User: An aspartate on a helix of my target, a bacterial GIY-YIG nuclease family protein, sits ringed by polar side chains from an antibody Fv.

The target is: MRRHRYFVYILSNKYDTTLYIGFTNDLRRRLTEHREKLSEFSSKYRLTKLVYFEEHQYVLNARQRERTLKHWNREWKDKLVSDVNPDWRDLSDQIPLD

The starting Fv is: VH: QVQLVQSGAEVKKPGSSVKVSCKASGYISITDYNSWVRQAPGQGLEWMGRIYLLFGTTNYAQKFQGRVTITADKSTSTAYMELSSLRSEDTAVYYCARASLDEGSYQTLQYWGQGTTVTVSS VL: QSVLTQPPSASGTPGQRVTISCSGSSSKVRGLSINWYQQLPGTAPKLLIYDNNKRPRGVPDRFSGSKSGTSASLAISGLQSEDEADYYCAAYDLFDSVYVFGGGIKLTVL

A model of the two together, with the target as the first chain:
């Protein structure tokens, strides 16, 4: 059977001032959706830079992790990102291929 | 599930170095960490450091900074720990461990290797 | 300078409930997830409790964990002779990027 893959991820805007925490079974498609949601407002609010992701095999564990991260204060979220991605680079090129 | 198999026991002289391997099989996530923990005879567990497998970034316990090097080879699913300038107090069992993302806790050491005994004697 | 402190030993009798303690030395421990490991003689550690109070699959429900502020506890009810082991609390310190273990506690079952 095919291996199930679930991702908990964090997006930032260009200036790393706003974070979004999400959950998906298809990280590449989900990023495309975030990037296609254009607004007439300033691009500084677009949450399109992938700064963190983690892979899970079981959906319930990924959902619990997402809920936990959403309740963290900003300082904890920043430390998690910096722990794996100290330069806050866009990690889109690191998403696992099928 | 993940299985970790470590290299065999080693006997070393003071001043030399040792390199222990840890091969992983089963479900392997590239966003996992591989950690190394040692235990001297009759003593507690002592975390030495870890490597983030995706980027190869490492963090070491201050006690081992400068003597420990942790590496990984993604193509063989094998992590390595090298400890240099060995002393008699480095005699210990060395464990590799990997966090399970399916337990939902960051850096929880769910999977452990069988341990590698390193004896440093003159 | 251990971030997590445990008494060196504890004892109990079969059928009893025993509580094993773990104390954080810093207020930052309040925000960390406490894990518990059991180590039977001559074996690798085994994860017993994660995220303060959650049991991995295969761990009996007579093992329970709790945390209040900077203090954590592991309770073992219905104590059995095979529970004689060393028990470690542990946490990942996200702020210093280090994993810390308590000193361990030897549980003797009389």
């Amino acid at each position: 059977m095919r291996r199930h893959r679930y991702f908990v991820y964090i997006l930032s805007n260009k200036y790393d001032t706003t974070l979004y925490i999400g959950f998906t079974n298809d990280l590449r498609r989900r990023l495309t959706e975030h990037r296609e949601k254009l607004s007439e407002f300033s691009s500084k609010y677009r949450l399109t830079k992938l700064v963190y992701f983690e892979e899970h095999q079981y959906v319930l564990n990924a959902r619990q992790r997402e809920r936990t991260l959403k309740h963290w204060n900003r300082e904890w979220k920043d430390k998690l990102v910096s722990d794996v991605n100290p330069d806050w680079r866009d990690l889109s090129d690191q998403i696992p291929l099928d | 599930q993940v299985q970790l198999v470590q290299s065999g026991a080693e006997v070393k002289k003071p001043g030399s170095s040792v390199k222990v391997s840890c091969k992983a099989s089963g479900y392997i996530s590239i966003t996992d960490y591989n950690s190394w923990v040692r235990q001297a005879p009759g003593q507690g567990l002592e975390w030495m450091g870890r490597i983030y497998l995706l980027f190869g970034t490492t963090n070491y316990a201050q006690k081992f900074q400068g003597r420990v090097t942790i590496t990984a080879d993604k193509s063989t699913s094998t992590a390595y720990m090298e400890l240099s300038s060995l002393r008699s107090e480095d005699t210990a069992v060395y464990y590799c461990a990997r966090a399970s993302l399916d337990e939902g806790s960051y850096q929880t050491l769910q999977y452990w290797g069988q341990g590698t005994t390193v004896t440093v004697s003159s | 300078q251990s971030v997590l402190t445990q008494p060196p030993s504890a004892s109990g009798t079969p059928g009893q409930r025993v509580t094993i303690s773990c104390s954080g030395s810093s207020s930052k421990v309040r925000g960390l997830s406490i894990n518990w490991y059991q180590q039977l003689p001559g074996t690798a550690p085994k994860l017993l409790i994660y995220d303060n109070n959650k049991r991995p699959r295969g761990v009996p429900d007579r093992f329970s964990g709790s945390k209040s502020g900077t203090s954590a506890s592991l309770a073992i009810s219905g104590l059995q002779s095979e529970d004689e082991a060393d028990y470690y609390c542990a946490a990942y310190d996200l702020f210093d990027s280090v994993y810390v273990f308590g000193g361990g506690i030897k549980l003797t079952v009389l």

How do they fit together?

Model: All structures here are computed, and each effect on binding is a model's judgment of the predicted interface, not a measurement. Numbering is sequential along each chain; antibody residues carry VH or VL, and unprefixed residues belong to the target.

That aspartate is D83. It forms a salt bridge with VH R50 and hydrogen bonds with VH Y33, VH Y106, VL Y92 and VL S97. CDR-L3 lies along the same helix, CDR-H2 covers V84 and residues beyond it, and CDR-H1 and CDR-H3 meet the strand from F53 to H56. Each step is compared with the parent, the best design so far.

User: What does VH Y27S do?

Model: It ranks about level with the parent. In CDR-H1, the tyrosine rests against R3 and Q57 and hydrogen-bonds to E55. Serine holds no lasting contact, and VH L54 also loses Q94, so these interactions appear dispensable here. The swap is not kept.

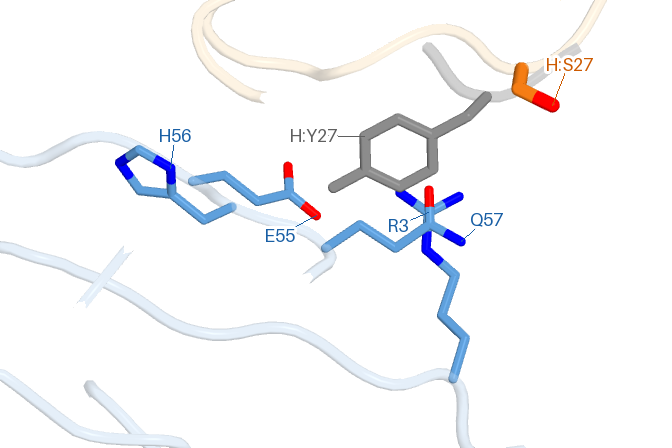
VH Y27S, with the old side chain in gray, the new one in orange, and target R3, E55, H56 and Q57 in blue. Each close-up shows one of several predicted models, with close polar atoms joined by dashes; the text counts only contacts that most of the models share.

User: And VL S97E, in CDR-L3?

Model: This swap is predicted to destabilize the complex. Serine hydrogen-bonds to D83. Glutamate instead forms a salt bridge with K79, but brings its negative charge close to D83, and VL Y92 stops packing there. Repulsion probably outweighs the new ion pair, and serine stays.

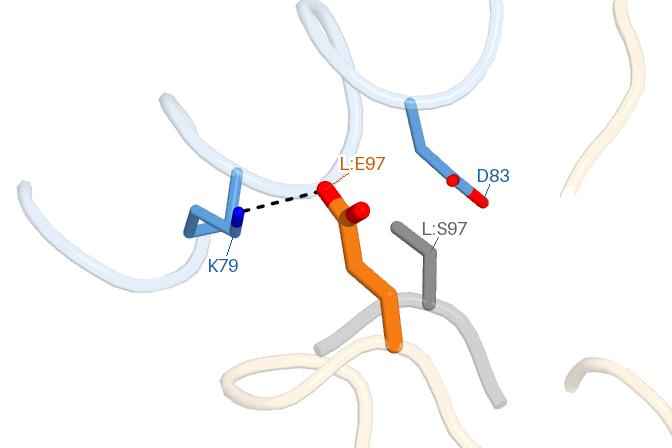
VL S97E beside target K79 and D83.

User: What about VH N34I/Q107L?

Model: The ranking is essentially unchanged, and so the parent stands. Neither asparagine nor isoleucine at VH 34 engages the target steadily. In CDR-H3, VH Q107 only grazes D83, so leucine gives up little by losing that touch.

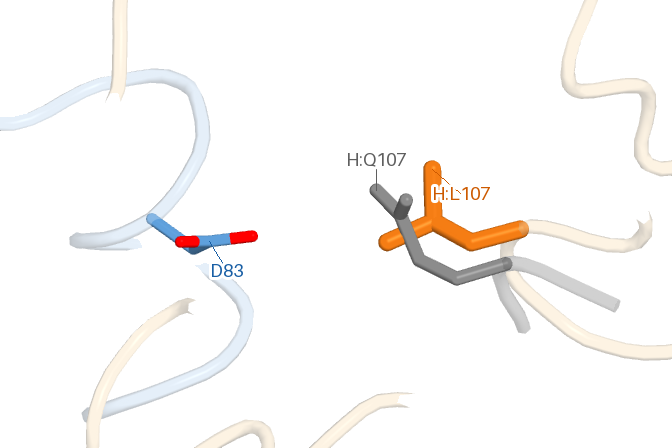
VH Q107L, one swap of the pair, with target D83.

User: And VH Q107L alone?

Model: It also ties with the parent and is set aside. The faint contact with D83 disappears, as does the packing of VL Y92 against it. The glutamine seems peripheral to the network around the aspartate.

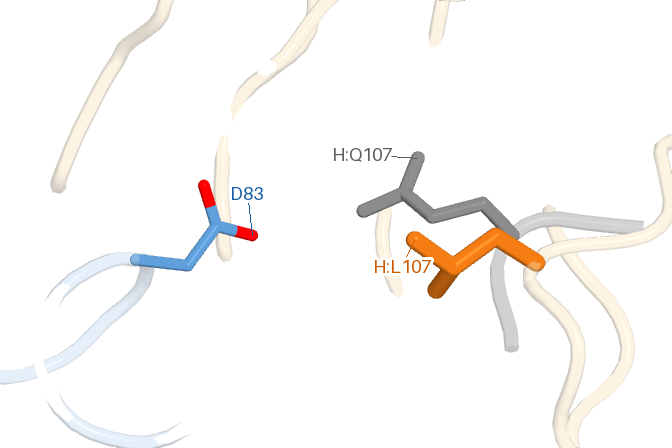
VH Q107L with target D83.

User: How does VL L94D fare?

Model: It ranks far lower. This CDR-L3 leucine nestles among W72, W76, K79, L80 and D83. The aspartate variant yields no reliable pose, so its contacts cannot be described. A likely cause is the cost of stripping water from a charge in a largely hydrophobic patch, next to another acid. Leucine stays.

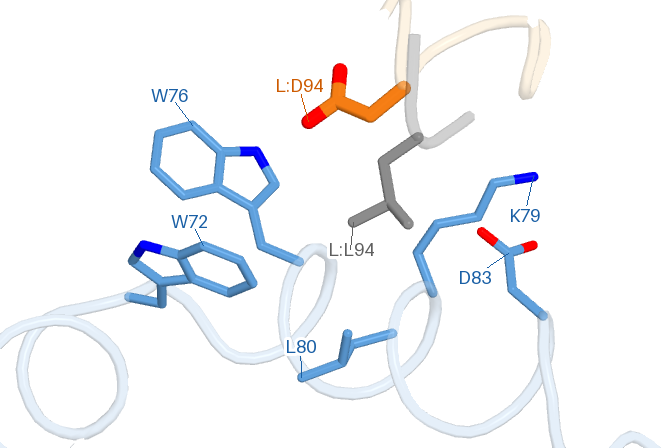
VL L94D with target W72, W76, K79, L80 and D83.

User: What if the swap is VL L94G?

Model: Glycine ranks lower and is dropped. Of the leucine's contacts, only a brush with K79 remains. VL S97 gains a hydrogen bond to K79, but VH Y106 loses its bond to D83, VL Y92 its packing on D83, and VL F95 its contact with E75. Since glycine adds no charge, filling this space appears to matter in itself.

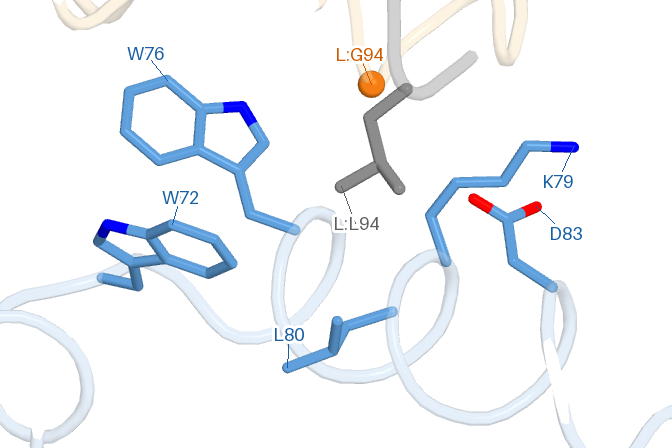
VL L94G with target W72, W76, K79, L80 and D83.

User: What happens with VH I30T, in CDR-H1?

Model: Predicted stability stays about the same. Isoleucine leans on P96, which the smaller threonine hardly reaches, while elsewhere VL R57 picks up Y58. Close packing on the proline seems optional, and the parent remains.

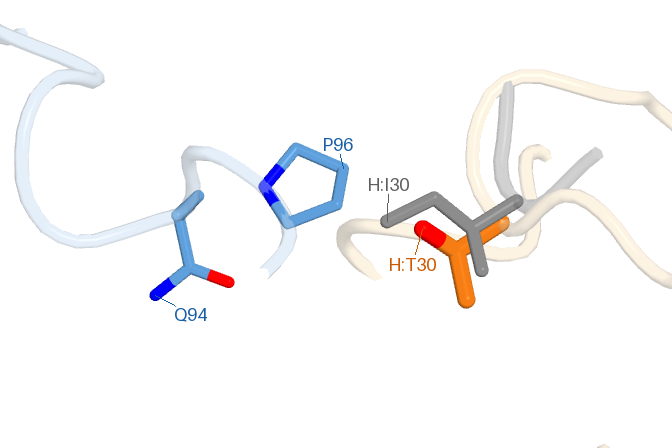
VH I30T near target Q94 and P96.

User: And VH Y27F/T31N, in the same loop?

Model: The pair ranks alongside the parent and is not carried forward. Phenylalanine keeps Q57 but loses R3 and, lacking a hydroxyl, the hydrogen bond to E55. Asparagine packs against E54 and E55 where threonine meets F53 and E54, and both bond to the E55 backbone. VH T57 gains V84 as VH L54 loses Q94. Preserving the backbone bond may help explain the tolerance.

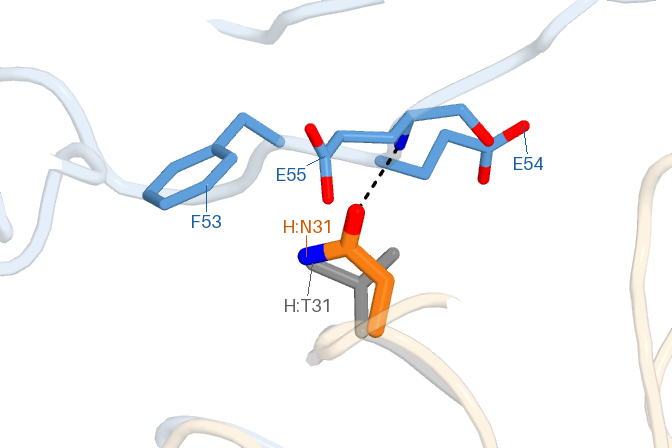
VH T31N, one swap of the pair, with target F53, E54 and E55.

User: What does VH I30R give?

Model: There is no real shift in rank. Arginine only skims E55 and P96, replacing isoleucine's firmer contact with the proline. VH Y27 gains packing and a hydrogen bond with R5, and VH Y106 reaches R65, but VH F55 leaves V84. These changes may offset one another, and isoleucine is retained.

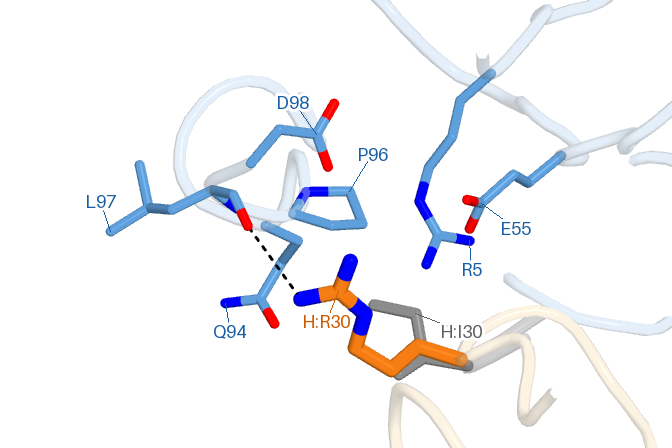
VH I30R with target R5, E55, Q94, P96, L97 and D98.

User: How about VL K54S, in CDR-L2?

Model: It is predicted to be neutral. Lysine makes only a glancing contact with Q64 and serine makes none that persists, as suits a position on the rim. The parent is unchanged.

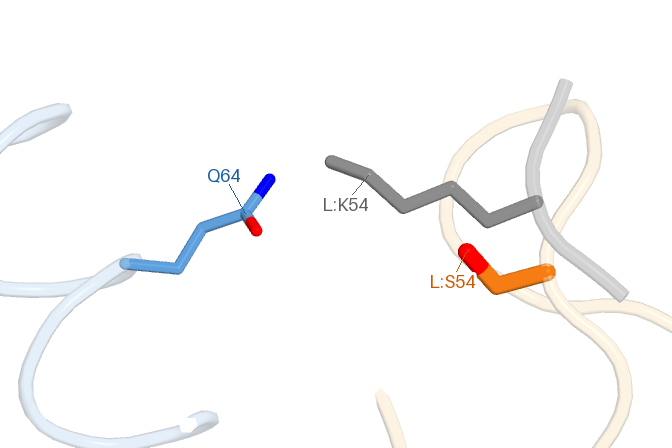
VL K54S with target Q64.

User: And VL F95Y?

Model: It ranks about the same. In CDR-L3, phenylalanine lies against E75, W76 and K79, with a hydrogen bond from its backbone to K79. Tyrosine retains only E75. The contacts do not explain why that loss costs so little. Phenylalanine stays.

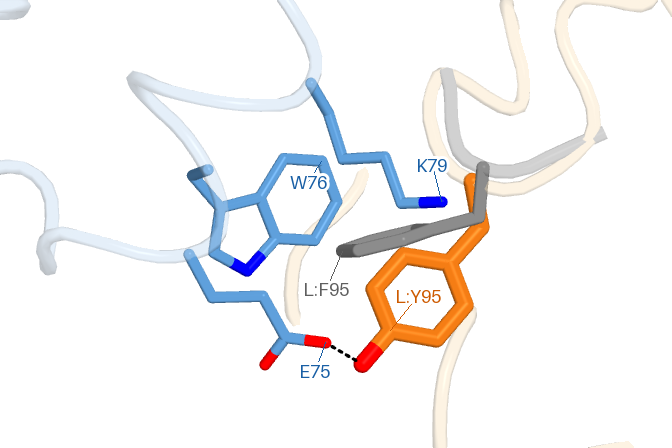
VL F95Y beside target E75, W76 and K79.

User: What is the effect of VH Y33H, in CDR-H1?

Model: It is predicted to stabilize the complex greatly, and this design becomes the parent. Tyrosine hydrogen-bonds to D83 and presses on V84, whereas histidine just brushes V84. Around it, VH I30 gains F53, VH T57 gains P86, and VL R57 hydrogen-bonds to Y58, while VH F55 loses V84 and VH D102 loses its packing on Y58. The smaller ring may let neighboring loops settle better, with D83 already well supplied with partners, but the contacts alone do not account for so large a gain.

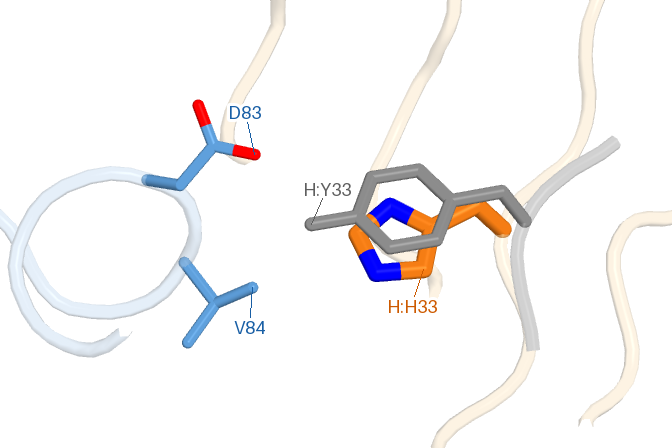
VH Y33H with target D83 and V84.

User: From that parent, what does VH F55L do?

Model: It ranks higher and is carried forward with VH Y33H. In CDR-H2, both phenylalanine and leucine sit against N85, L91 and Q94, so no new partner explains the result. Perhaps a smaller, branched hydrophobic side chain fits this surface more comfortably than a flat ring.

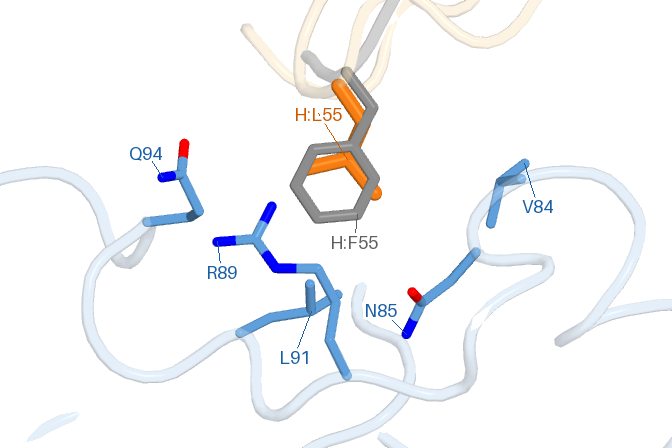
VH F55L among target V84, N85, R89, L91 and Q94.

User: And VH L55H?

Model: Histidine is predicted to destabilize the complex, so leucine stays. It keeps Q94 and adds a hydrogen bond to the V84 backbone, but gives up N85 and L91. Nonpolar contact with L91 seems worth more than that bond, and both rings tried here rank below leucine.

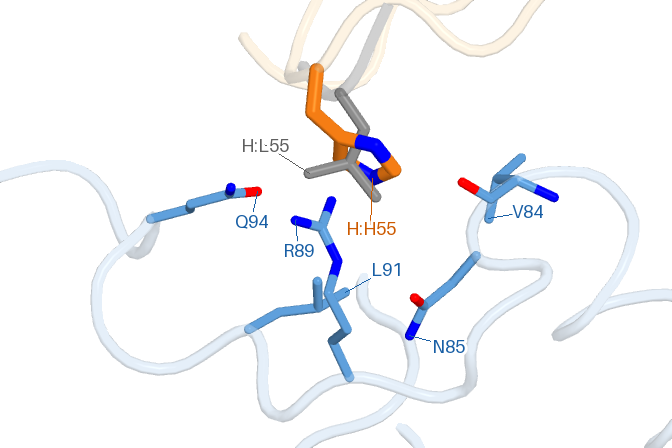
VH L55H among target V84, N85, R89, L91 and Q94.

User: What about VH L101H/E103L, in CDR-H3?

Model: This step ranks higher, and both swaps join the parent. Histidine packs against E54 and H56 as leucine does, and adds a hydrogen bond from its backbone to H56. At VH 103, glutamate and leucine alike scarcely reach N61. The VH D102 backbone gains a bond to N61 and VH Y27 gains one to the H4 backbone, while VH I30 loses F53 and VH D102 loses its packing on Q57. Better backbone pairing may help, as may shedding a negative charge near an acidic strand, but neither swap is tested alone.

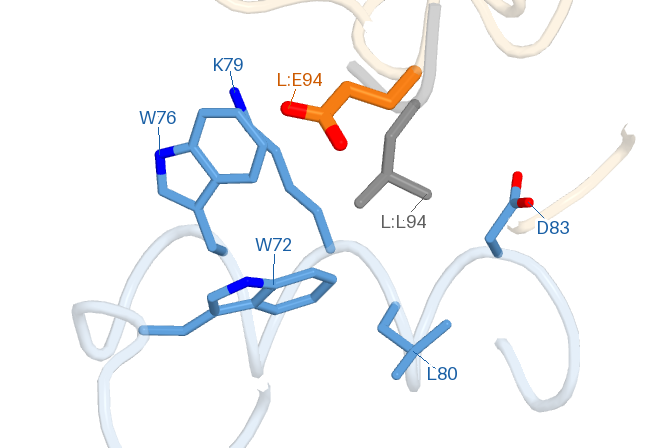
VL L94E with target W72, W76, K79, L80 and D83.

User: Does that sequence of steps leave anything out?

Model: Yes: VL L94E comes between VH L55H and VH L101H/E103L, and it ranks far lower than its parent, which carries VH Y33H/F55L. Glutamate keeps only W76 from the leucine's patch of W72, W76, K79, L80 and D83, and neighboring VL F95 loses E75 and W76. As with aspartate, an acid seems ill suited here. Leucine is retained, and VH L101H/E103L is built on that same parent.

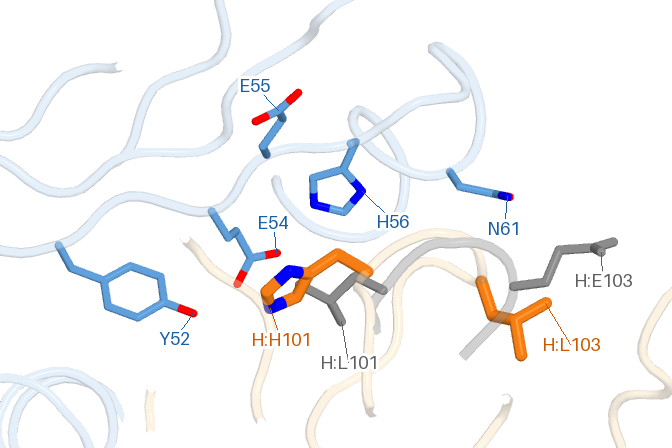
VH L101H/E103L with target Y52, E54, E55, H56 and N61.

User: With VH L101H/E103L in place, how does VH Y52W/D102S do?

Model: It ranks level with the parent and is not kept. Tryptophan in CDR-H2 covers V84 as tyrosine does. Serine preserves the aspartate's packing on Y58 and its backbone hydrogen bond to N61, which needs no side-chain charge. VH Y106 trades packing on D83 for R65.

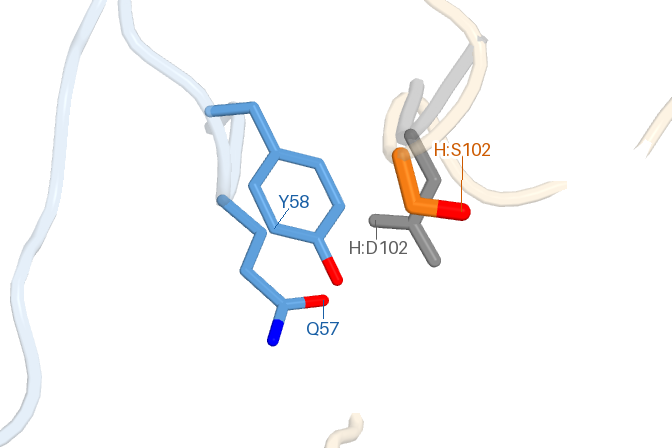
VH D102S, one swap of the pair, with target Q57 and Y58.

User: And VH Y27H?

Model: Predicted stability hardly moves, so tyrosine stays. Histidine still rests on R3 and Q57 but drops the hydrogen bonds to R3, E55 and the H4 backbone. Those bonds may be exposed enough for water to replace them cheaply.

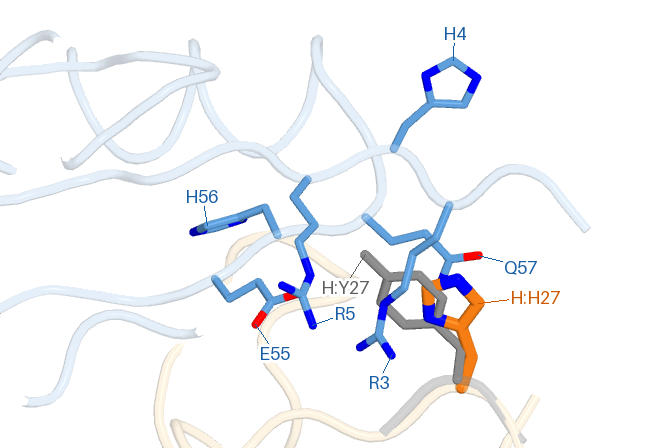
VH Y27H with target R3, H4, R5, E55, H56 and Q57.

User: Which design ranks highest overall?

Model: The one carrying VH Y33H/F55L/L101H/E103L, which ranks far higher than the start and has a confidently predicted interface.

Its sequence is: VH: QVQLVQSGAEVKKPGSSVKVSCKASGYISITDHNSWVRQAPGQGLEWMGRIYLLLGTTNYAQKFQGRVTITADKSTSTAYMELSSLRSEDTAVYYCARASHDLGSYQTLQYWGQGTTVTVSS VL: QSVLTQPPSASGTPGQRVTISCSGSSSKVRGLSINWYQQLPGTAPKLLIYDNNKRPRGVPDRFSGSKSGTSASLAISGLQSEDEADYYCAAYDLFDSVYVFGGGIKLTVL

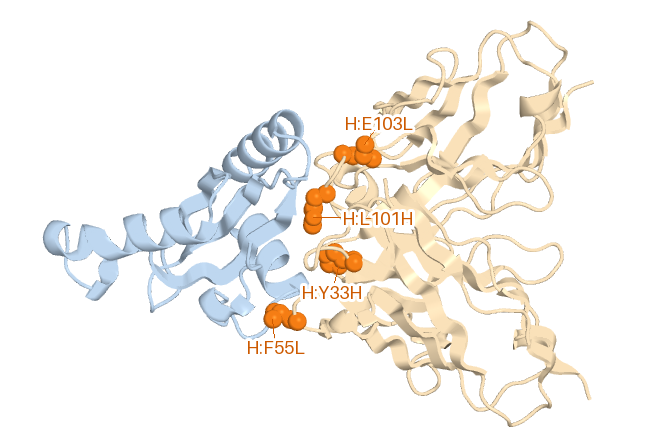
The whole final complex, with the target in pale blue, the binder in pale orange, and side chains that differ from the start as orange spheres.

User: What does this target want from a binder?

Model: The predictions favor a hydrophobic side chain at VL 94, with leucine filling the patch by W72, W76 and L80. Beside it, they favor hydrogen-bond donors and a positive charge around D83, supplied by VH R50, VH Y106, VL Y92 and VL S97. At VH 33 they strongly prefer histidine to the larger tyrosine, and at VH 55 they prefer leucine against L91 to either ring tried.

Along the target strand, the favored design makes hydrogen bonds involving backbone atoms, from VH T31 to E55 and from VH H101 to H56, with VH H101 and VH L103 supported only as a pair. VH 27, VH 30, VH 107 and VL 54 tolerate the swaps tried.

The predictions argue against acids at VL 94 or VL 97, against emptying VL 94, and against trading nonpolar packing at VH 55 for a hydrogen bond.